Scientist: The target is an organic solvent tolerance-like N-terminal domain-containing protein from Anaeromyxobacter: MIALLAAALLAAAPAPAQGKPAAVRPAARGAARTAPDYRVDAAEVRYAFQRREVVFTGKPVTLTRDDAVLTCARLEAKNDEAGVIETAVCRGDVKLVRGERTVTCQTATYENAPARVTCDGAAVLRDRGTEAHGQRLVYELRTDEVKLEGGGAPVRITVPGAEVEQRRRELDAQRKERGK

The starting design is a 68-residue minibinder: MNTFSLDAEDFRGLPPAAQQALMIVLMAQSLFLFLADGPDDPERRAERAEFARQFREFNRLAEEAQRQ

How does it sit?

Colleague: Every structure and outcome here is computed, with no measurements behind it. The binder's second helix lays M23, I24, M27, L31, F32, F34 and L35 along the target's strands, from Y38 and Y47 across to Y110. From the third helix, F55 and N59 meet target Y47. In the connecting loop, D40 forms a salt bridge with target R142.

Scientist: Would swapping the starting design for the Q20L/A36F variant improve our hit?

Colleague: Yes, a predicted improvement, and it becomes the running best. L20 trades a hydrogen bond to the backbone of target Y47 for packing against that residue. F36 rests on target R65 and A68, and the pose shifts so that binder F32 reaches target L63. Burying more nonpolar surface probably helps, though neither substitution is isolated.

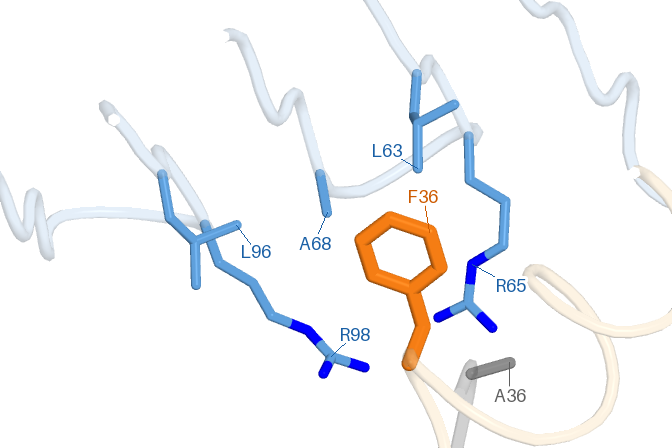
A36F near target L63, R65 and A68, with the old binder laid onto the new pose, the old side chain gray, the new orange and target residues blue. Throughout, dashed lines are the polar contacts of just the one model drawn; only those that persist from model to model count as bonds in the text.

Scientist: Does F4L/L20F make it a weaker binder?

Colleague: Yes, weaker in the prediction. Binder position 4 has no stable target contact either way. F20 keeps target F49 but loses Y47, so a rigid ring may fit there less well than leucine.

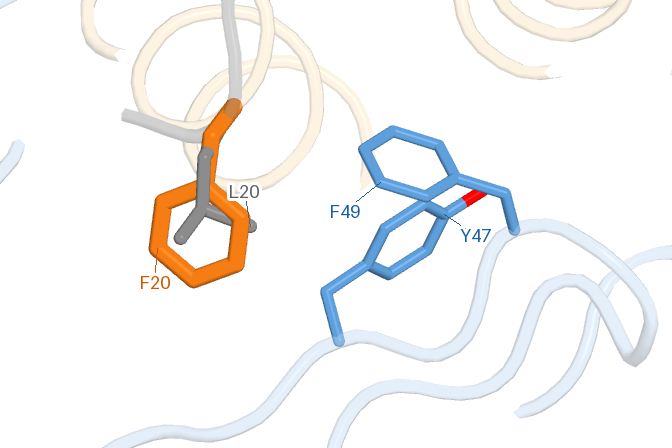
L20F beside target Y47 and F49.

Scientist: Is G13A/F32L a stronger binder than the running best, or a weaker one?

Colleague: A far weaker one, as modelled. Binder F32 spans target Y38 to V40 and L63 to R65, whereas leucine keeps only Y38 and L63. The pose moves, and binder S30 loses its hydrogen bond to target N79. Uncompensated loss of packing is plausible, though G13A, making no lasting contact, could affect the fold.

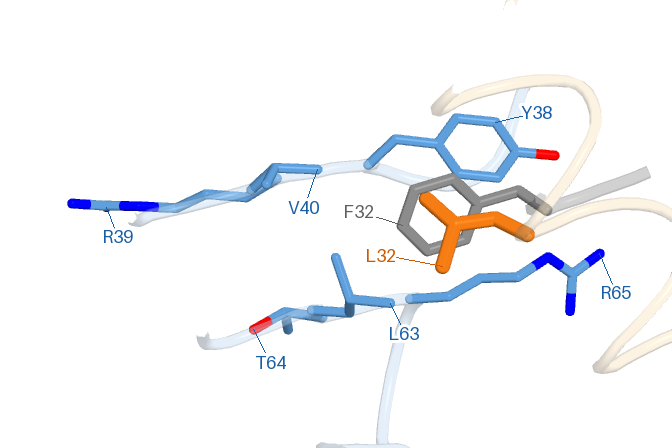
F32L among target Y38, V40, L63 and R65.

Scientist: Does M27Y/F32Q leave binding intact?

Colleague: No, it is predicted to impair binding. Y27 keeps methionine's neighbors and adds hydrogen bonds around target N79. Q32 hydrogen-bonds to target R65 but abandons V40 and L63. The new polar contacts apparently fail to repay the lost hydrophobic cover.

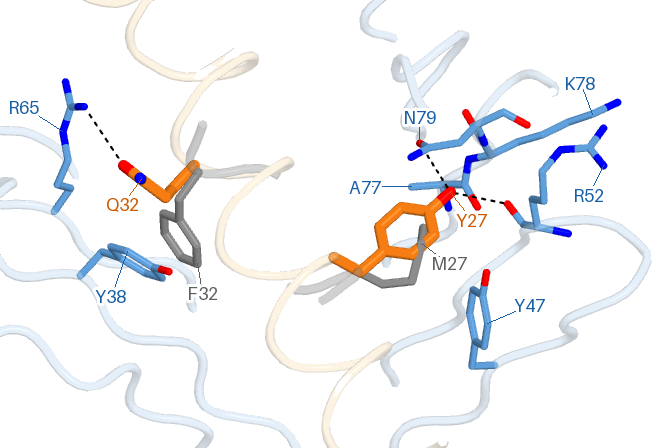
M27Y/F32Q with target Y38, Y47, R65 and N79.

Scientist: In what direction, if any, would F32L/F34R/R56Q/N59Q move binding?

Colleague: Downward, by prediction. L32 again covers less, and R34 brings a charge beside target I85 while losing V84. Q56 moves its hydrogen bond from the backbone of target A82 to E81, and Q59 preserves asparagine's bonds. Removing both aromatic rings may be the cost.

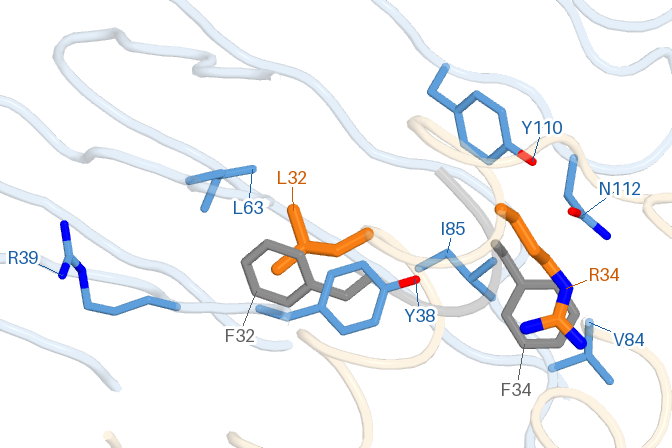
F32L/F34R with target Y38, L63, V84 and I85.

Scientist: How does L20E/F32L/F34Y/L35W compare with the running best in affinity?

Colleague: It is predicted to outperform it, and takes its place. Binder L35 touches only target Y110, but W35 also reaches L70, A88 and A108. Y34 exchanges target V84 for Y110, while E20 and L32 both give up packing. I infer that tryptophan filling a hydrophobic pocket outweighs those losses, although the substitutions come together.

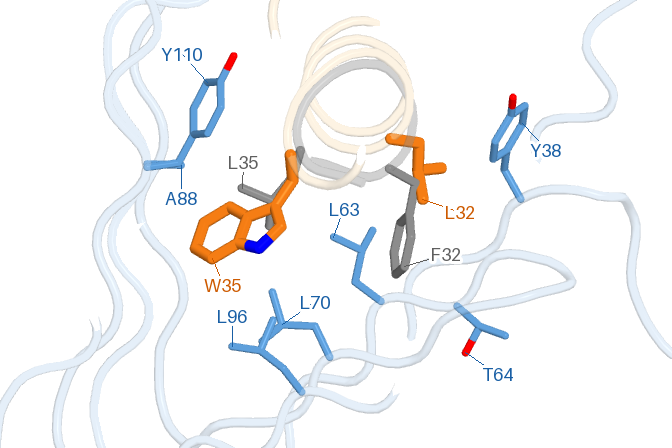
L35W/F32L with target Y38, L63, L70, A88 and Y110.

Scientist: Would swapping in M23E/Y34M/D37Q/Q66F improve our hit?

Colleague: No, a large predicted setback, with no reliable pose. Judging from the old contacts, E23 puts a charge where methionine lies on target Y47 and F49, and Q37 forfeits salt bridges to target R65 and R98. Either could hurt, as could removing binder Y34's ring.

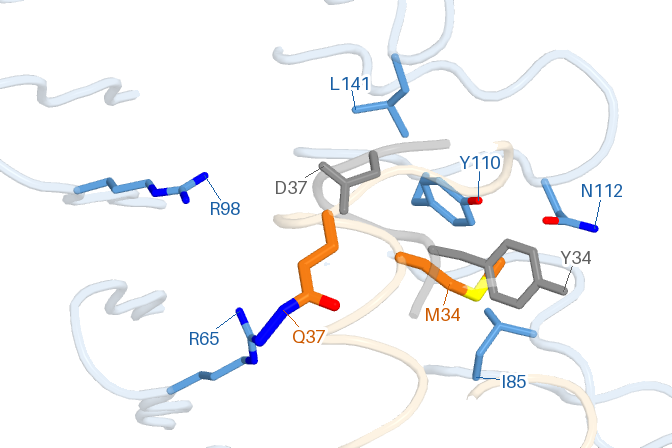
D37Q/Y34M with target R65, I85, R98 and Y110.

Scientist: Does Q29L/L32M/F36M/E63N weaken the binder?

Colleague: Yes, predicted binding is much weaker, and the placement is uncertain. In the running best, binder L32 and F36 both press on target L63. Flexible methionines may hold that patch poorly, but the other substitutions could share the blame.

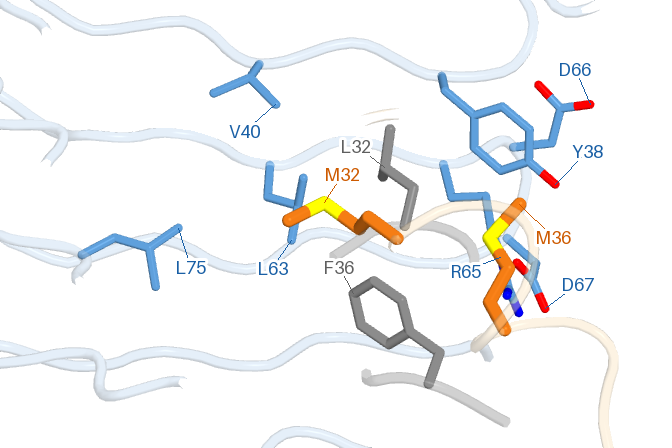
F36M/L32M laid onto the earlier design's pose, near target Y38, L63 and R65.

Scientist: Which better describes P39L/A52R, stronger or weaker?

Colleague: Far weaker in the prediction, without a dependable pose. Binder P39 sits on target A115, and binder A52 against target G83. Losing proline may loosen the loop, and arginine may be too large for that close approach.

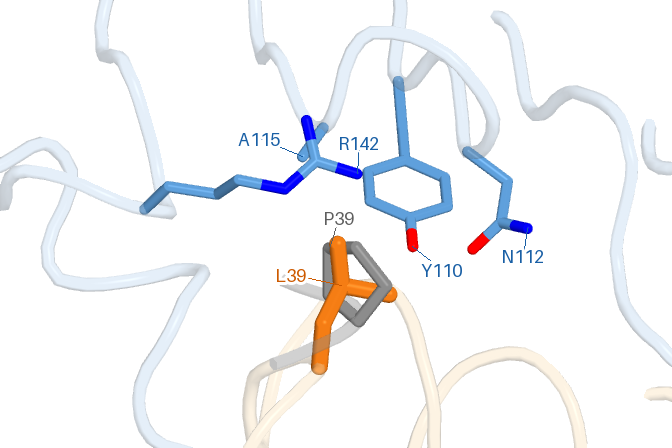
P39L near target Y110, A115 and R142.

Scientist: Does P15D/A28G/L32M/N59H leave binding intact?

Colleague: Yes, computed binding is essentially untouched, so the running best stays. M32 adds target R65, and H59 keeps the hydrogen bonds to target Y47 and the F49 backbone. G28 only grazes target V40, and D15 has no regular partner. Small gains and losses may cancel.

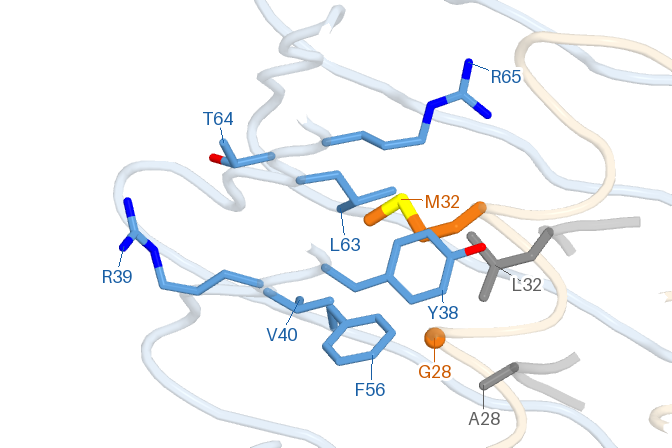
L32M/A28G with target Y38, V40, L63 and R65.

Scientist: Which way, if any, would M27A/L33Q move binding?

Colleague: Upward, as modelled, and both substitutions carry forward. A27 keeps target Y47 and V54 but releases A77 through N79. Q33 gains target Y38, where leucine has no settled contact. The pose shifts, bringing binder L31 onto target I85, so a smaller side chain may let the helix seat better.

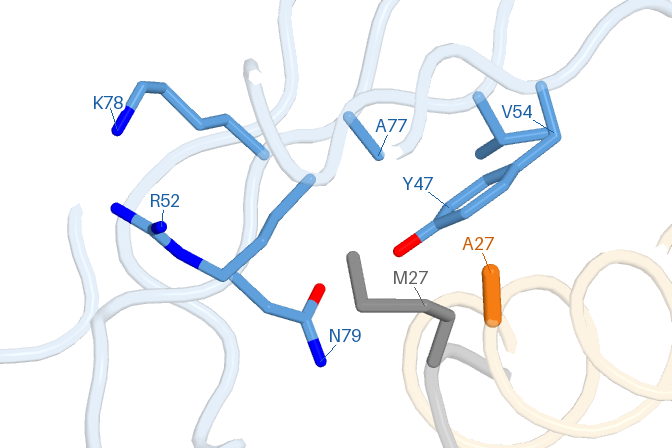
M27A beside target Y47, V54, A77 and N79.

Scientist: How does the affinity of M23Y/F55N compare with the running best?

Colleague: It falls far short in the prediction, and no trustworthy pose emerges. Binder F55 spans target Y47, R52, N79 and G83, which a small, polar asparagine probably cannot cover. Y23 might also crowd target Y47 and F49.

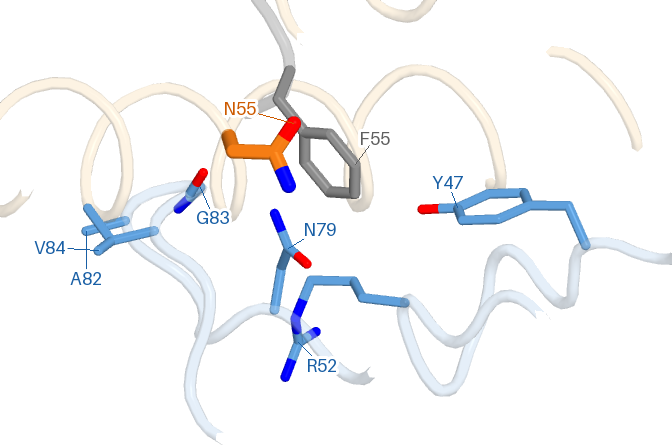
F55N laid onto the earlier design's pose, near target Y47, R52, N79 and G83.

Scientist: Would moving to L22V/R56A improve our hit?

Colleague: Yes, a predicted improvement, giving a new running best. Binder position 22 stays off the interface. A56 still touches target A82 but loses arginine's hydrogen bond to its backbone, and binder N59 gains target R52 as the pose shifts. These contacts don't clearly explain the gain.

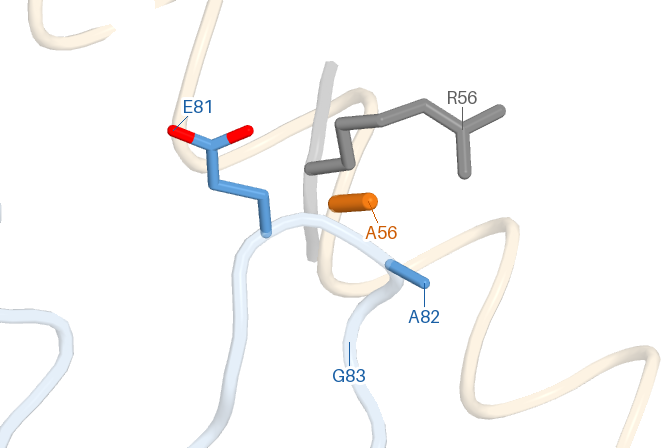
R56A beside target E81, A82 and G83.

Scientist: Does S30A/Q33S/E63S/Q66M make it a weaker binder?

Colleague: No, expected binding is about unchanged, and the running best stands. Binder positions 30 and 33 only brush the target before and after. S63 mostly lets go of target F49, while M66 picks it up in place of a hydrogen bond to target Q50, perhaps an even trade.

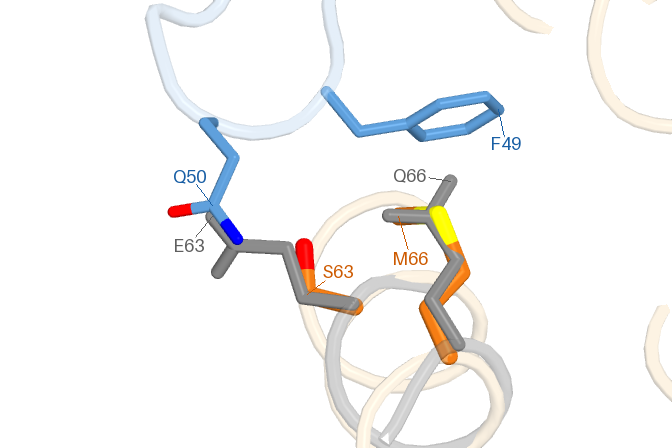
Q66M/E63S beside target F49 and Q50.

Scientist: Is A18G/R44Q/F51V/E63L stronger than the running best, or weaker?

Colleague: Stronger, by prediction, and it becomes the running best. R44Q removes a positive charge near target R33 and adds a hydrogen bond to target Y38. L63 covers target Q50 as well as F49, while binder positions 18 and 51 make no persistent target contact. Less repulsion and more packing could both contribute.

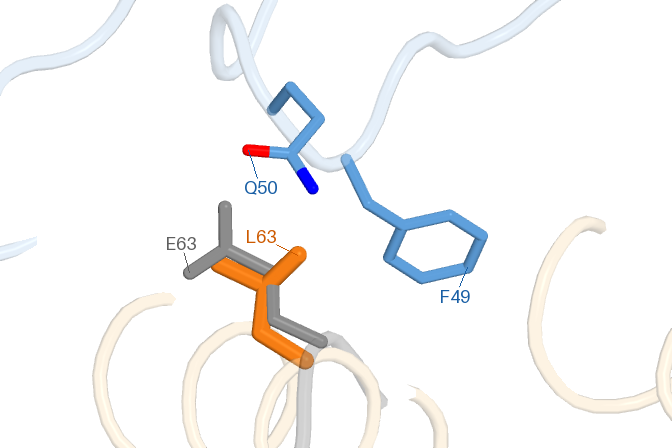
E63L beside target F49 and Q50.

Scientist: Does L32Y/D37P/D40N/A56D leave binding intact?

Colleague: No, modelled binding is severely impaired, and the pose is unresolved. Binder D37 and D40 form salt bridges with target R65 and R142 respectively, and both charges disappear. Proline may also distort the helix, and Y32's hydroxyl may suit the patch around target V40 and L63 poorly.

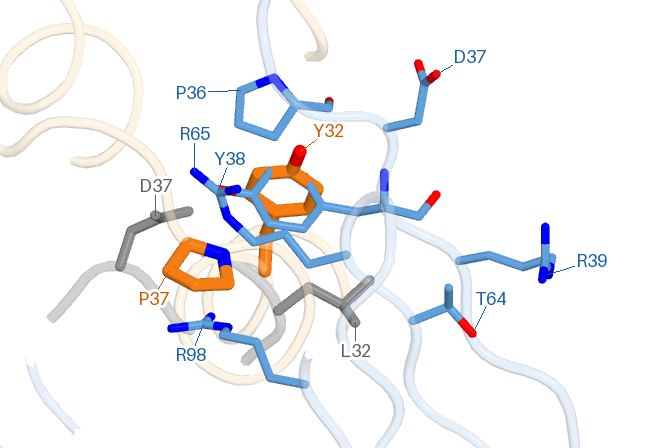
L32Y/D37P laid onto the earlier design's pose, near target Y38, R39 and R65.

Scientist: In what direction would W35F/G38P move binding?

Colleague: Sharply downward, as computed. F35 keeps target L70 and Y110 but no longer reaches A88 and A108, suggesting an underfilled pocket. The pose also shifts, and proline may strain the binder's loop where glycine allows flexibility.

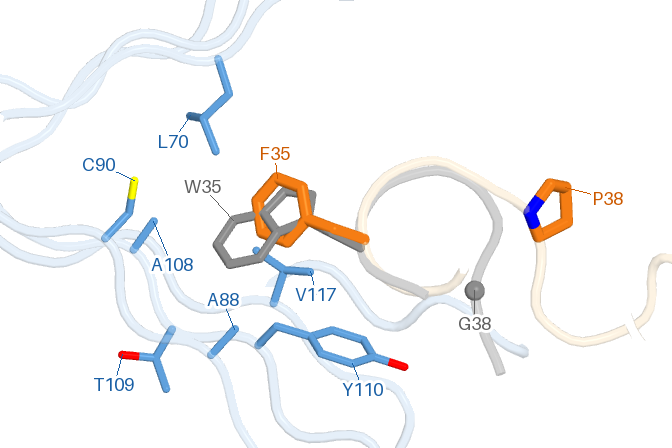
W35F/G38P with target L70, A88, A108 and Y110.

Scientist: Which design is best overall?

Colleague: The one that adds A18G/R44Q/F51V/E63L to the accumulated Q20E/L22V/M27A/F32L/L33Q/F34Y/L35W/A36F/R56A. It is predicted to bind far better than the start, with a confidently modelled interface: MNTFSLDAEDFRGLPPAGQEAVMIVLAAQSLLQYWFDGPDDPEQRAERAEVARQFAEFNRLALEAQRQ

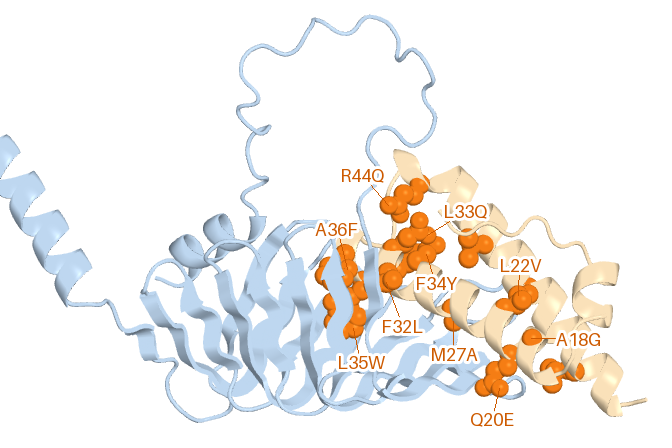
The whole final complex, with the target pale blue, the binder pale orange and side chains that differ from the start as orange spheres.

Scientist: What does this target want from a binder?

Colleague: The predictions favor a hydrophobic helix face across its strands. That means binder W35 reaching target A88 and A108, Y34 against target I85 and Y110, and binder L31, L32 and F36 around target L63. Binder M23 and F55 cover target Y47, with a hydrogen-bonding side chain at binder position 59. Small alanines suit binder positions 27, 52 and 56.

At the edges, they favor acidic binder residues E20, D37 and D40 opposite target R46, R65 and R142, and a neutral binder position 44 near target R33. They argue against shrinking binder W35 or F55, charging positions 23 or 52, dropping the aspartates' salt bridges, or adding or removing prolines around the connecting loop. Every variant combines substitutions, so each of these preferences remains an inference.